Mutating a nanobody against a dephospho-CoA kinase domain-containing protein

The target was a dephospho-CoA kinase domain-containing protein from Chromadorea.

Target sequence: MFLVGLTGGIACGKSTVSKIFRDNGVFVVDADQIARQVVEPGKPAYNQLRTEFGAEYFNDEIDGSLNREKMGNLVFHNVEARKKLNKITHTAIRKEMLWLIIQQFFHGKRFIVLDIPLLFEGGLNRFVQKIVVVSCDSDTQLERLCQRDGLSKEQAEARISSQLPNEYKVKRATYIIDNQGSVEETREQVHQIVSMLNSSWIPYVLRTGLLMCLVVAGYCLWGFFR

Starting nanobody, numbered sequentially along the chain: QVQLVESGGGVVQPGRSLRLSCAASGFLEFLLYMGWYRQAPGKQRELVARIWVEVGYTNYADSVKGRFTISRDNSKNTMYLQMNSLKPEDTAVYYCAALDGPLPIFEFEYWGQGTQVTVSS

Structure prediction before any mutation:
Amino acid sequence: MFLVGLTGGIACGKSTVSKIFRDNGVFVVDADQIARQVVEPGKPAYNQLRTEFGAEYFNDEIDGSLNREKMGNLVFHNVEARKKLNKITHTAIRKEMLWLIIQQFFHGKRFIVLDIPLLFEGGLNRFVQKIVVVSCDSDTQLERLCQRDGLSKEQAEARISSQLPNEYKVKRATYIIDNQGSVEETREQVHQIVSMLNSSWIPYVLRTGLLMCLVVAGYCLWGFFR
Amino acid sequence: QVQLVESGGGVVQPGRSLRLSCAASGFLEFLLYMGWYRQAPGKQRELVARIWVEVGYTNYADSVKGRFTISRDNSKNTMYLQMNSLKPEDTAVYYCAALDGPLPIFEFEYWGQGTQVTVSS
Repeated sequence: MFLVGLTGGIACGKSTVSKIFRDNGVFVVDADQIARQVVEPGKPAYNQLRTEFGAEYFNDEIDGSLNREKMGNLVFHNVEARKKLNKITHTAIRKEMLWLIIQQFFHGKRFIVLDIPLLFEGGLNRFVQKIVVVSCDSDTQLERLCQRDGLSKEQAEARISSQLPNEYKVKRATYIIDNQGSVEETREQVHQIVSMLNSSWIPYVLRTGLLMCLVVAGYCLWGFFR
Repeated sequence: QVQLVESGGGVVQPGRSLRLSCAASGFLEFLLYMGWYRQAPGKQRELVARIWVEVGYTNYADSVKGRFTISRDNSKNTMYLQMNSLKPEDTAVYYCAALDGPLPIFEFEYWGQGTQVTVSS
């Protein structure tokens, strides 16, 4: 099964592309959504956070959710609190992502998409086999960011510069989706990528190879117990 | 506590060189970038140079490209800015900055106190 990383510059329309992948029946793992979900009430990480930090960091009078503002203020100033938060949350995020990957492998998926906004910035590109970059030109990116967030040009330029340049990401992409045009033009590009990924026999070769390894290991164990 | 401490600032003549250092102390668990910013009197703070930790990519402002070089010592969590062919317009307070992220749902940008660089004849 291929792991396909999906990323793109701010305001280039990665969320639109992610939705189109899902509309084509592709399983998309949203890293930001998982990070939010693992700390929801009733989850193991939520309970661990309540134990470590206490009820004062939770909105119990509303919905019991983590009070992000209070927790953010604590961990900004307190290294030990930041270490505890990171250990609990990163462990939970990795477990959930690994579980989803394993589930899709046993469902026979040819590939899945990992939607990771900071794929390159966090060095996570080394864990995926294919990389899809959603691109638009710098003028379009700037205009869309100003419109979306109500920013001045200077503010929008500062936010864009807080990420790696689009040129760096495009150069390292397996596939590029140009999201300057209509949603339909973007949909056609996604459809072509899905078709190309589905035409590969590599996922079946890897599964056959794994099955052969398990058969050999079982044969060796059978001989050992003789 | 996370702290960024700049050093190496001073007064130099035009055309000379200066090397700034930024020592990071405290725990920066998932460091995305370190960088140098500067603020001249009466001007907005501007990016001078940045290094992206995981990929090693460097950015430079157009005004310093070819003259300044950013580097990082991974073993000591220290960043350097080598400033060559200094010009009077490079006169500013230079700030070290670091982005520590991604924490789940949190990103923190840390700043040093700044070091003065003055280029005058």

No experiment stands behind these structures or binding outcomes; all are computed predictions.

Trial 1 changed the binder's tryptophan 52, in CDR2, to lysine, and the variant's predicted engagement with the target faded sharply. Trp52 had rested against target Glu121, Ser162, Gln163 and Leu164. The lysine variant could not be placed on the target with confidence, suggesting that a narrow, charged chain was a poor substitute for the broad ring. The starting design remained the parent, the best design so far and the basis for the next mutation.

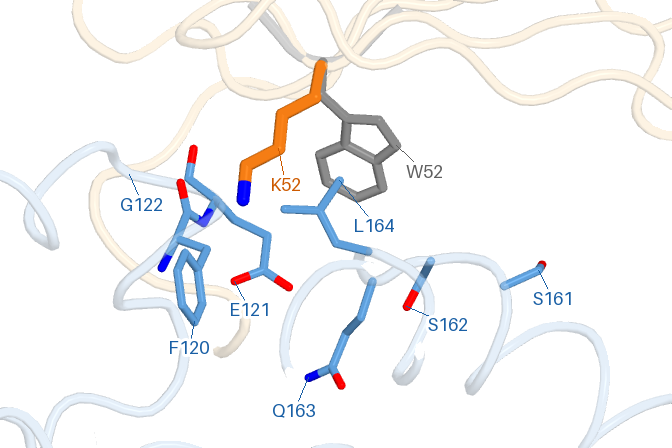
Tryptophan 52 to lysine, laid onto the parent's pose, with the old side chain gray, the new one orange and target residues, including Glu121, Ser162, Gln163 and Leu164, blue. Only one of the repeated predictions is pictured each time, with dashes for its possible hydrogen bonds; a bond that most other predictions lack is treated as absent in the text.

In trial 2, tyrosine 110 to phenylalanine, in CDR3, appeared to have little effect on predicted binding. Tyr110 had packed against target Phe76 and hydrogen-bonded to its backbone and to target Arg82. Phenylalanine, lacking the hydroxyl, kept only the packing, while binder Pro102 gained contact with target His90. The hydrogen bonds therefore seemed dispensable. The parent was retained.

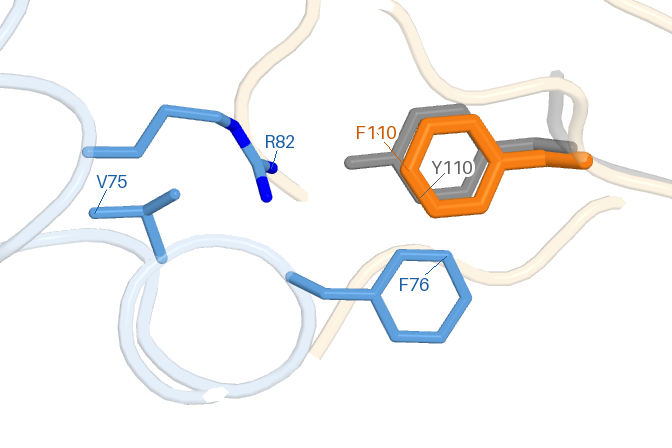
Tyrosine 110 to phenylalanine, beside target Val75, Phe76 and Arg82.

Trial 3 changed proline 104 to serine in CDR3, which basically left modelled binding as it was. The proline had only grazed target Ala35, and the serine only grazed target Asn86 and His90, so probably neither contributed much here. Binder Tyr110 lost its hydrogen bond to target Phe76 without evident cost. The mutation was not kept.

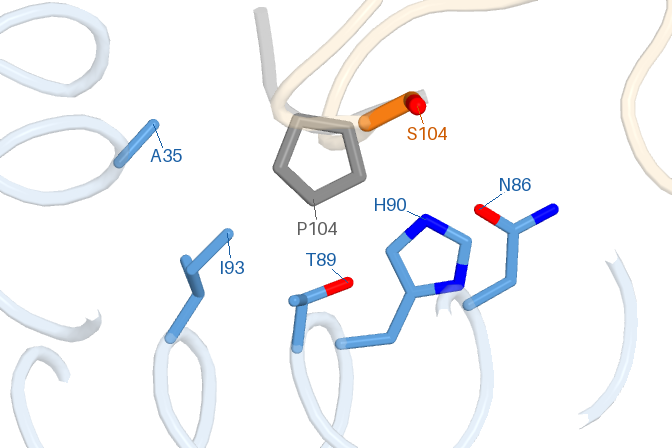
Proline 104 to serine, with target Ala35, Asn86 and His90.

With phenylalanine 27 to methionine in CDR1, trial 4, predicted engagement remained about steady. Both side chains lay against target Val79 and Lys83, suggesting that a flexible hydrophobic chain could stand in for the ring. Hydrogen bonds from the backbone at 27 to target Arg82 and from binder Tyr110 to target Phe76 disappeared, while binder Ile105 reached target Val39. The parent stayed.

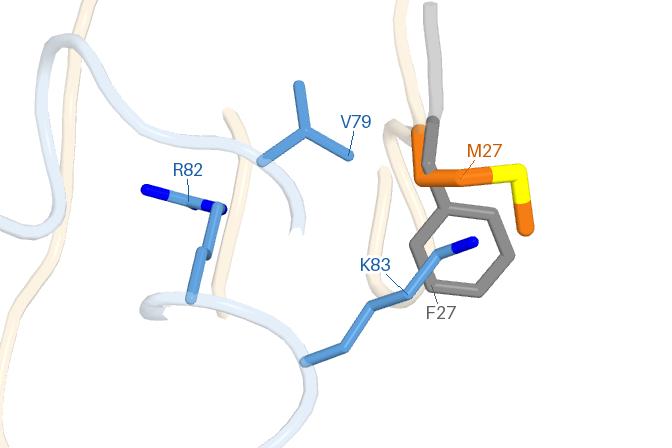
Phenylalanine 27 to methionine, near target Val79, Arg82 and Lys83.

In trial 5, tryptophan 52 to serine appeared to impair predicted binding severely. Serine is much too small to cover the target surface from Glu121 across to Leu164, and again no reliable pose emerged. Since both a long and a short polar replacement fared badly, the large aromatic face was probably an anchor. Trp52 was retained.

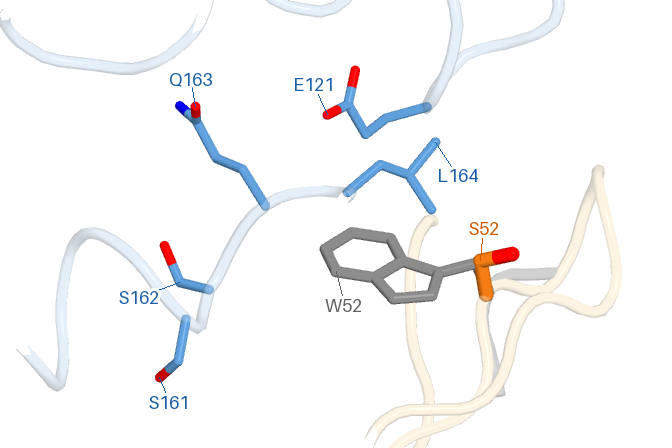
Tryptophan 52 to serine, with target Glu121 and Ser161 through Leu164.

Trial 6 changed glutamate 54 to asparagine in CDR2, and what this did was boost predicted binding. Glu54 had packed against target Gly122 and Gly123 and formed a salt bridge with target Arg126. Asparagine preserved the packing and traded the bridge for a hydrogen bond to the backbone of target Glu121. Either that bond or the removal of a negative charge near the acidic Glu121 could have helped. This variant became the parent.

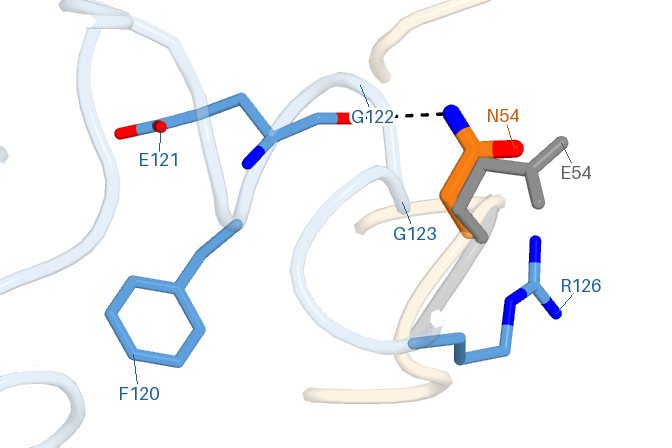
Glutamate 54 to asparagine, beside target Glu121, Gly122, Gly123 and Arg126.

Trial 7 took asparagine 54 to glutamine, and engagement was expected to remain steady. The longer amide lost the backbone hydrogen bond but nestled against target Glu121, Gly122 and Gly123. That argued against the bond being essential to the earlier gain. Asn54 stayed in the parent.

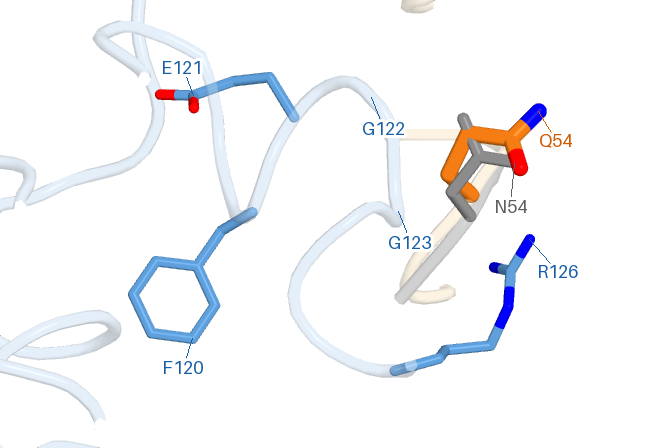
Asparagine 54 to glutamine, with target Phe120 through Gly123 and Arg126.

In trial 8, asparagine 54 to glycine appeared to impair computed binding. Without a side chain, the position lost its hydrogen bond and packing and merely brushed target Glu121 and Gly123. Binder Tyr110 also lost its bond to the target's Phe76 backbone. Some bulk seemed necessary at 54, although glycine might also have loosened the loop. The mutation was discarded.

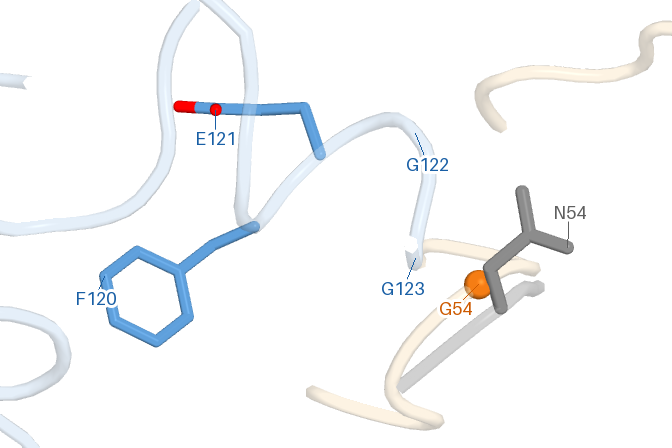
Asparagine 54 to glycine, near target Phe120 through Gly123.

Trial 9 changed aspartate 100 to asparagine in CDR3, which reduced predicted binding. Asp100 had formed a salt bridge with target Arg82 in the starting design but hardly reached it in this parent, and Asn100 only skimmed target Asn86.

Elsewhere, binder Phe27 traded its contacts with target Val79 and Arg82 for Asn86, which binder Phe30 released. Binder Gln1 and Pro102 picked up target Val79 and Leu118, respectively. The faint contacts at 100 explained little, so the cost may have come from this rearrangement or from losing longer-range attraction to Arg82. Asp100 was kept.

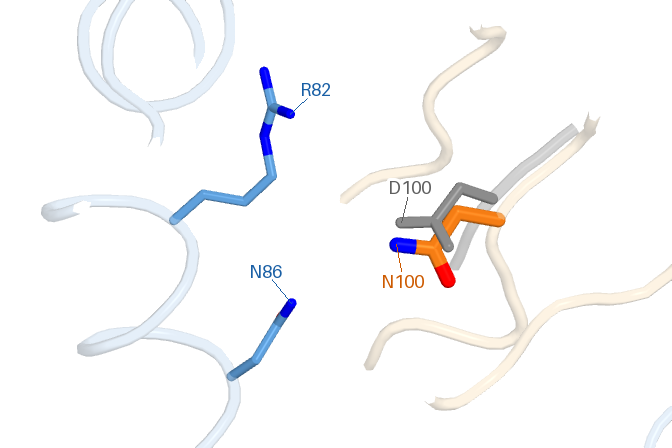
Aspartate 100 to asparagine, with target Arg82 and Asn86.

With isoleucine 105 to aspartate in CDR3, trial 10, the variant's predicted engagement intensified. Isoleucine had leaned on target Arg68, whereas aspartate formed a salt bridge with target Arg36. An acid plausibly suited this arginine-bearing patch well enough to outweigh the packing lost between binder Phe27 and target Val79, and between binder Phe106 and target Leu85. The new parent carried Asn54 and Asp105.

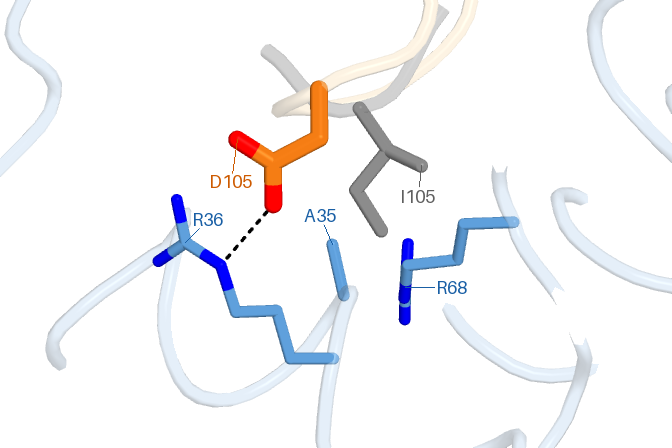
Isoleucine 105 to aspartate, beside target Ala35, Arg36 and Arg68.

In trial 11, leucine 32 to isoleucine, in CDR1, appeared to make little difference to modelled binding. Leucine had packed against target Glu121, while its differently branched isomer made only glancing contact with target Leu118 and Glu121. Binder Trp52 also slipped off target Ser162. Neither lost contact seemed critical, and the parent was unchanged.

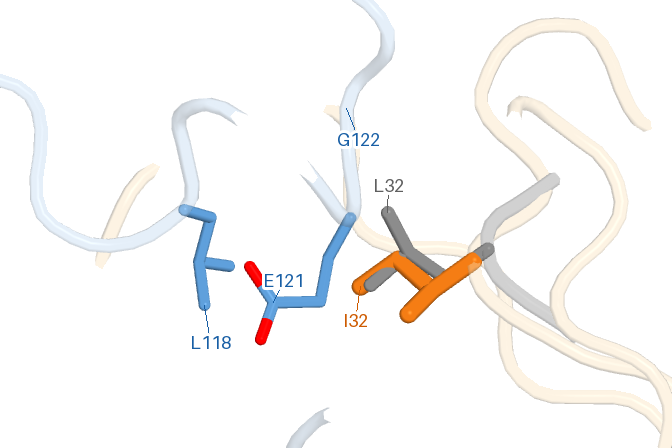
Leucine 32 to isoleucine, near target Leu118, Glu121 and Gly122.

Trial 12 changed tyrosine 110 to valine, and what that did was greatly reduce predicted binding. Valine made no lasting contact, forfeiting tyrosine's interactions with target Phe76 and Arg82. Binder Pro102 lost its backbone hydrogen bond to target His90, and binder Pro104 left target Asp32 and Ala35. New packing of binder Phe106 against target Leu85, and binder Phe108 against target Arg82, did not compensate. Because phenylalanine had been tolerated, the aromatic ring was probably what mattered, perhaps also by positioning CDR3. Tyr110 stayed.

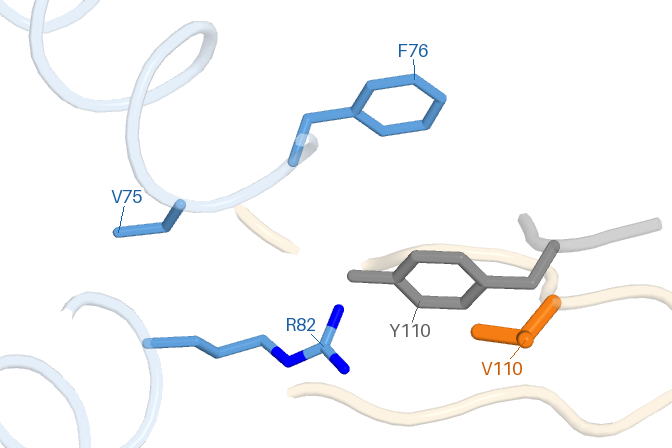
Tyrosine 110 to valine, with target Val75, Phe76 and Arg82.

Trial 13 took glycine 101 to valine in CDR3, and engagement was predicted to intensify. Glycine had made no consistent contact, and valine only brushed target Leu118, too little to explain the gain directly. However, binder Leu103 and Phe106 both gained packing against target Leu85. Valine restricts the backbone much more than glycine, so it may have held the loop in a shape that seated those neighbors. Val101 joined the parent.

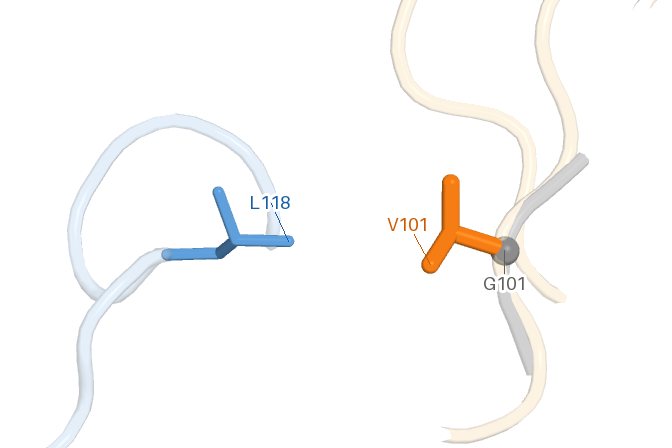
Glycine 101 to valine, beside target Leu118.

In trial 14, aspartate 105 to glutamate appeared to have no real effect on predicted binding. The longer acid moved the salt bridge from target Arg36 to target Arg68, suggesting that the charge mattered more than its partner. Binder Glu29 lost its hydrogen bond to target Asn86, and binder Leu103 its packing against target His90. Asp105 was retained.

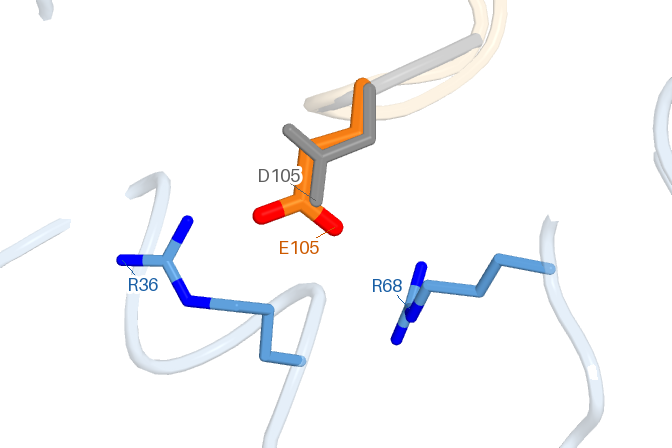
Aspartate 105 to glutamate, with target Arg36 and Arg68.

Trial 15 changed asparagine 54 to lysine, which basically left computed binding as it was. Like glutamine, lysine gave up the backbone hydrogen bond and lay along target Glu121, Gly122 and Gly123. Binder Glu29 again lost its bond to target Asn86. Taken together, the variants at 54 suggested a need for a side chain that could pack without bringing a negative charge. The parent stood.

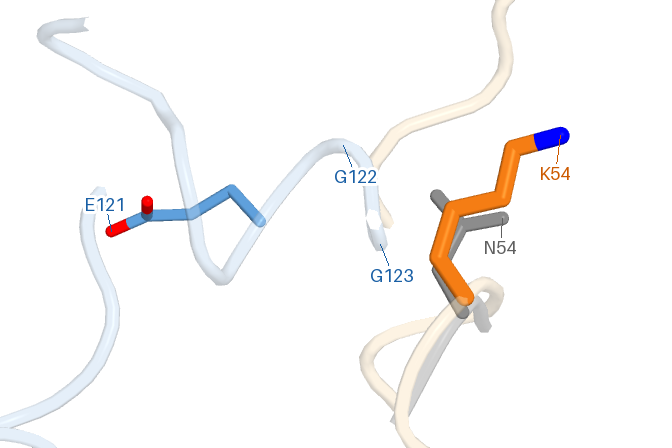
Asparagine 54 to lysine, near target Glu121, Gly122 and Gly123.

The best design overall came from trial 13 and combined glutamate 54 to asparagine, isoleucine 105 to aspartate and glycine 101 to valine. It was predicted to bind far better than the starting nanobody, and its interface was modelled with confidence.

Final sequence: QVQLVESGGGVVQPGRSLRLSCAASGFLEFLLYMGWYRQAPGKQRELVARIWVNVGYTNYADSVKGRFTISRDNSKNTMYLQMNSLKPEDTAVYYCAALDVPLPDFEFEYWGQGTQVTVSS

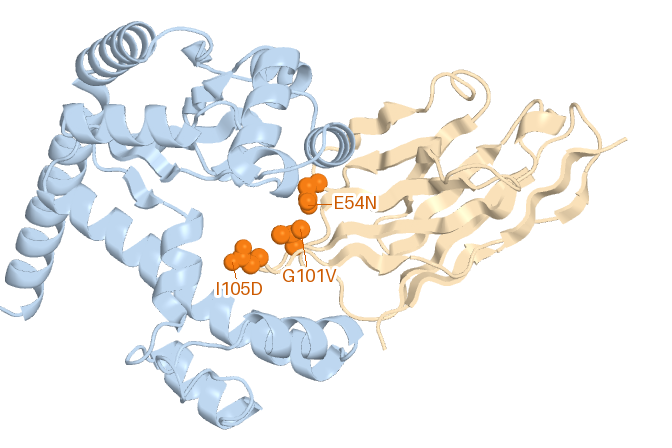
The whole final complex, with the target pale blue, the binder pale orange and the side chains that differ from the start as orange spheres.

Against this target, the predictions favored two aromatic anchors on the binder: tryptophan at 52, against target Glu121 and Ser162 through Leu164, and tyrosine or phenylalanine at 110, against target Phe76. They also favored an acid at 105 near target Arg36 and Arg68, an amide or lysine at 54 along the target's Glu121 to Gly123 loop, aspartate at 100 and valine at 101. Binder positions 27, 32 and 104 each tolerated the one substitution tried.

Further packing came from binder Val55 and Tyr57 around target Leu164 and Tyr168, binder Leu103 and Phe106 around target Leu85, and binder Phe108 against target Val75 and Phe76, although none of these was mutated to test its importance. The predictions weighed most heavily against lysine or serine at binder position 52 and valine at 110, and also against glutamate or glycine at 54 and asparagine at 100.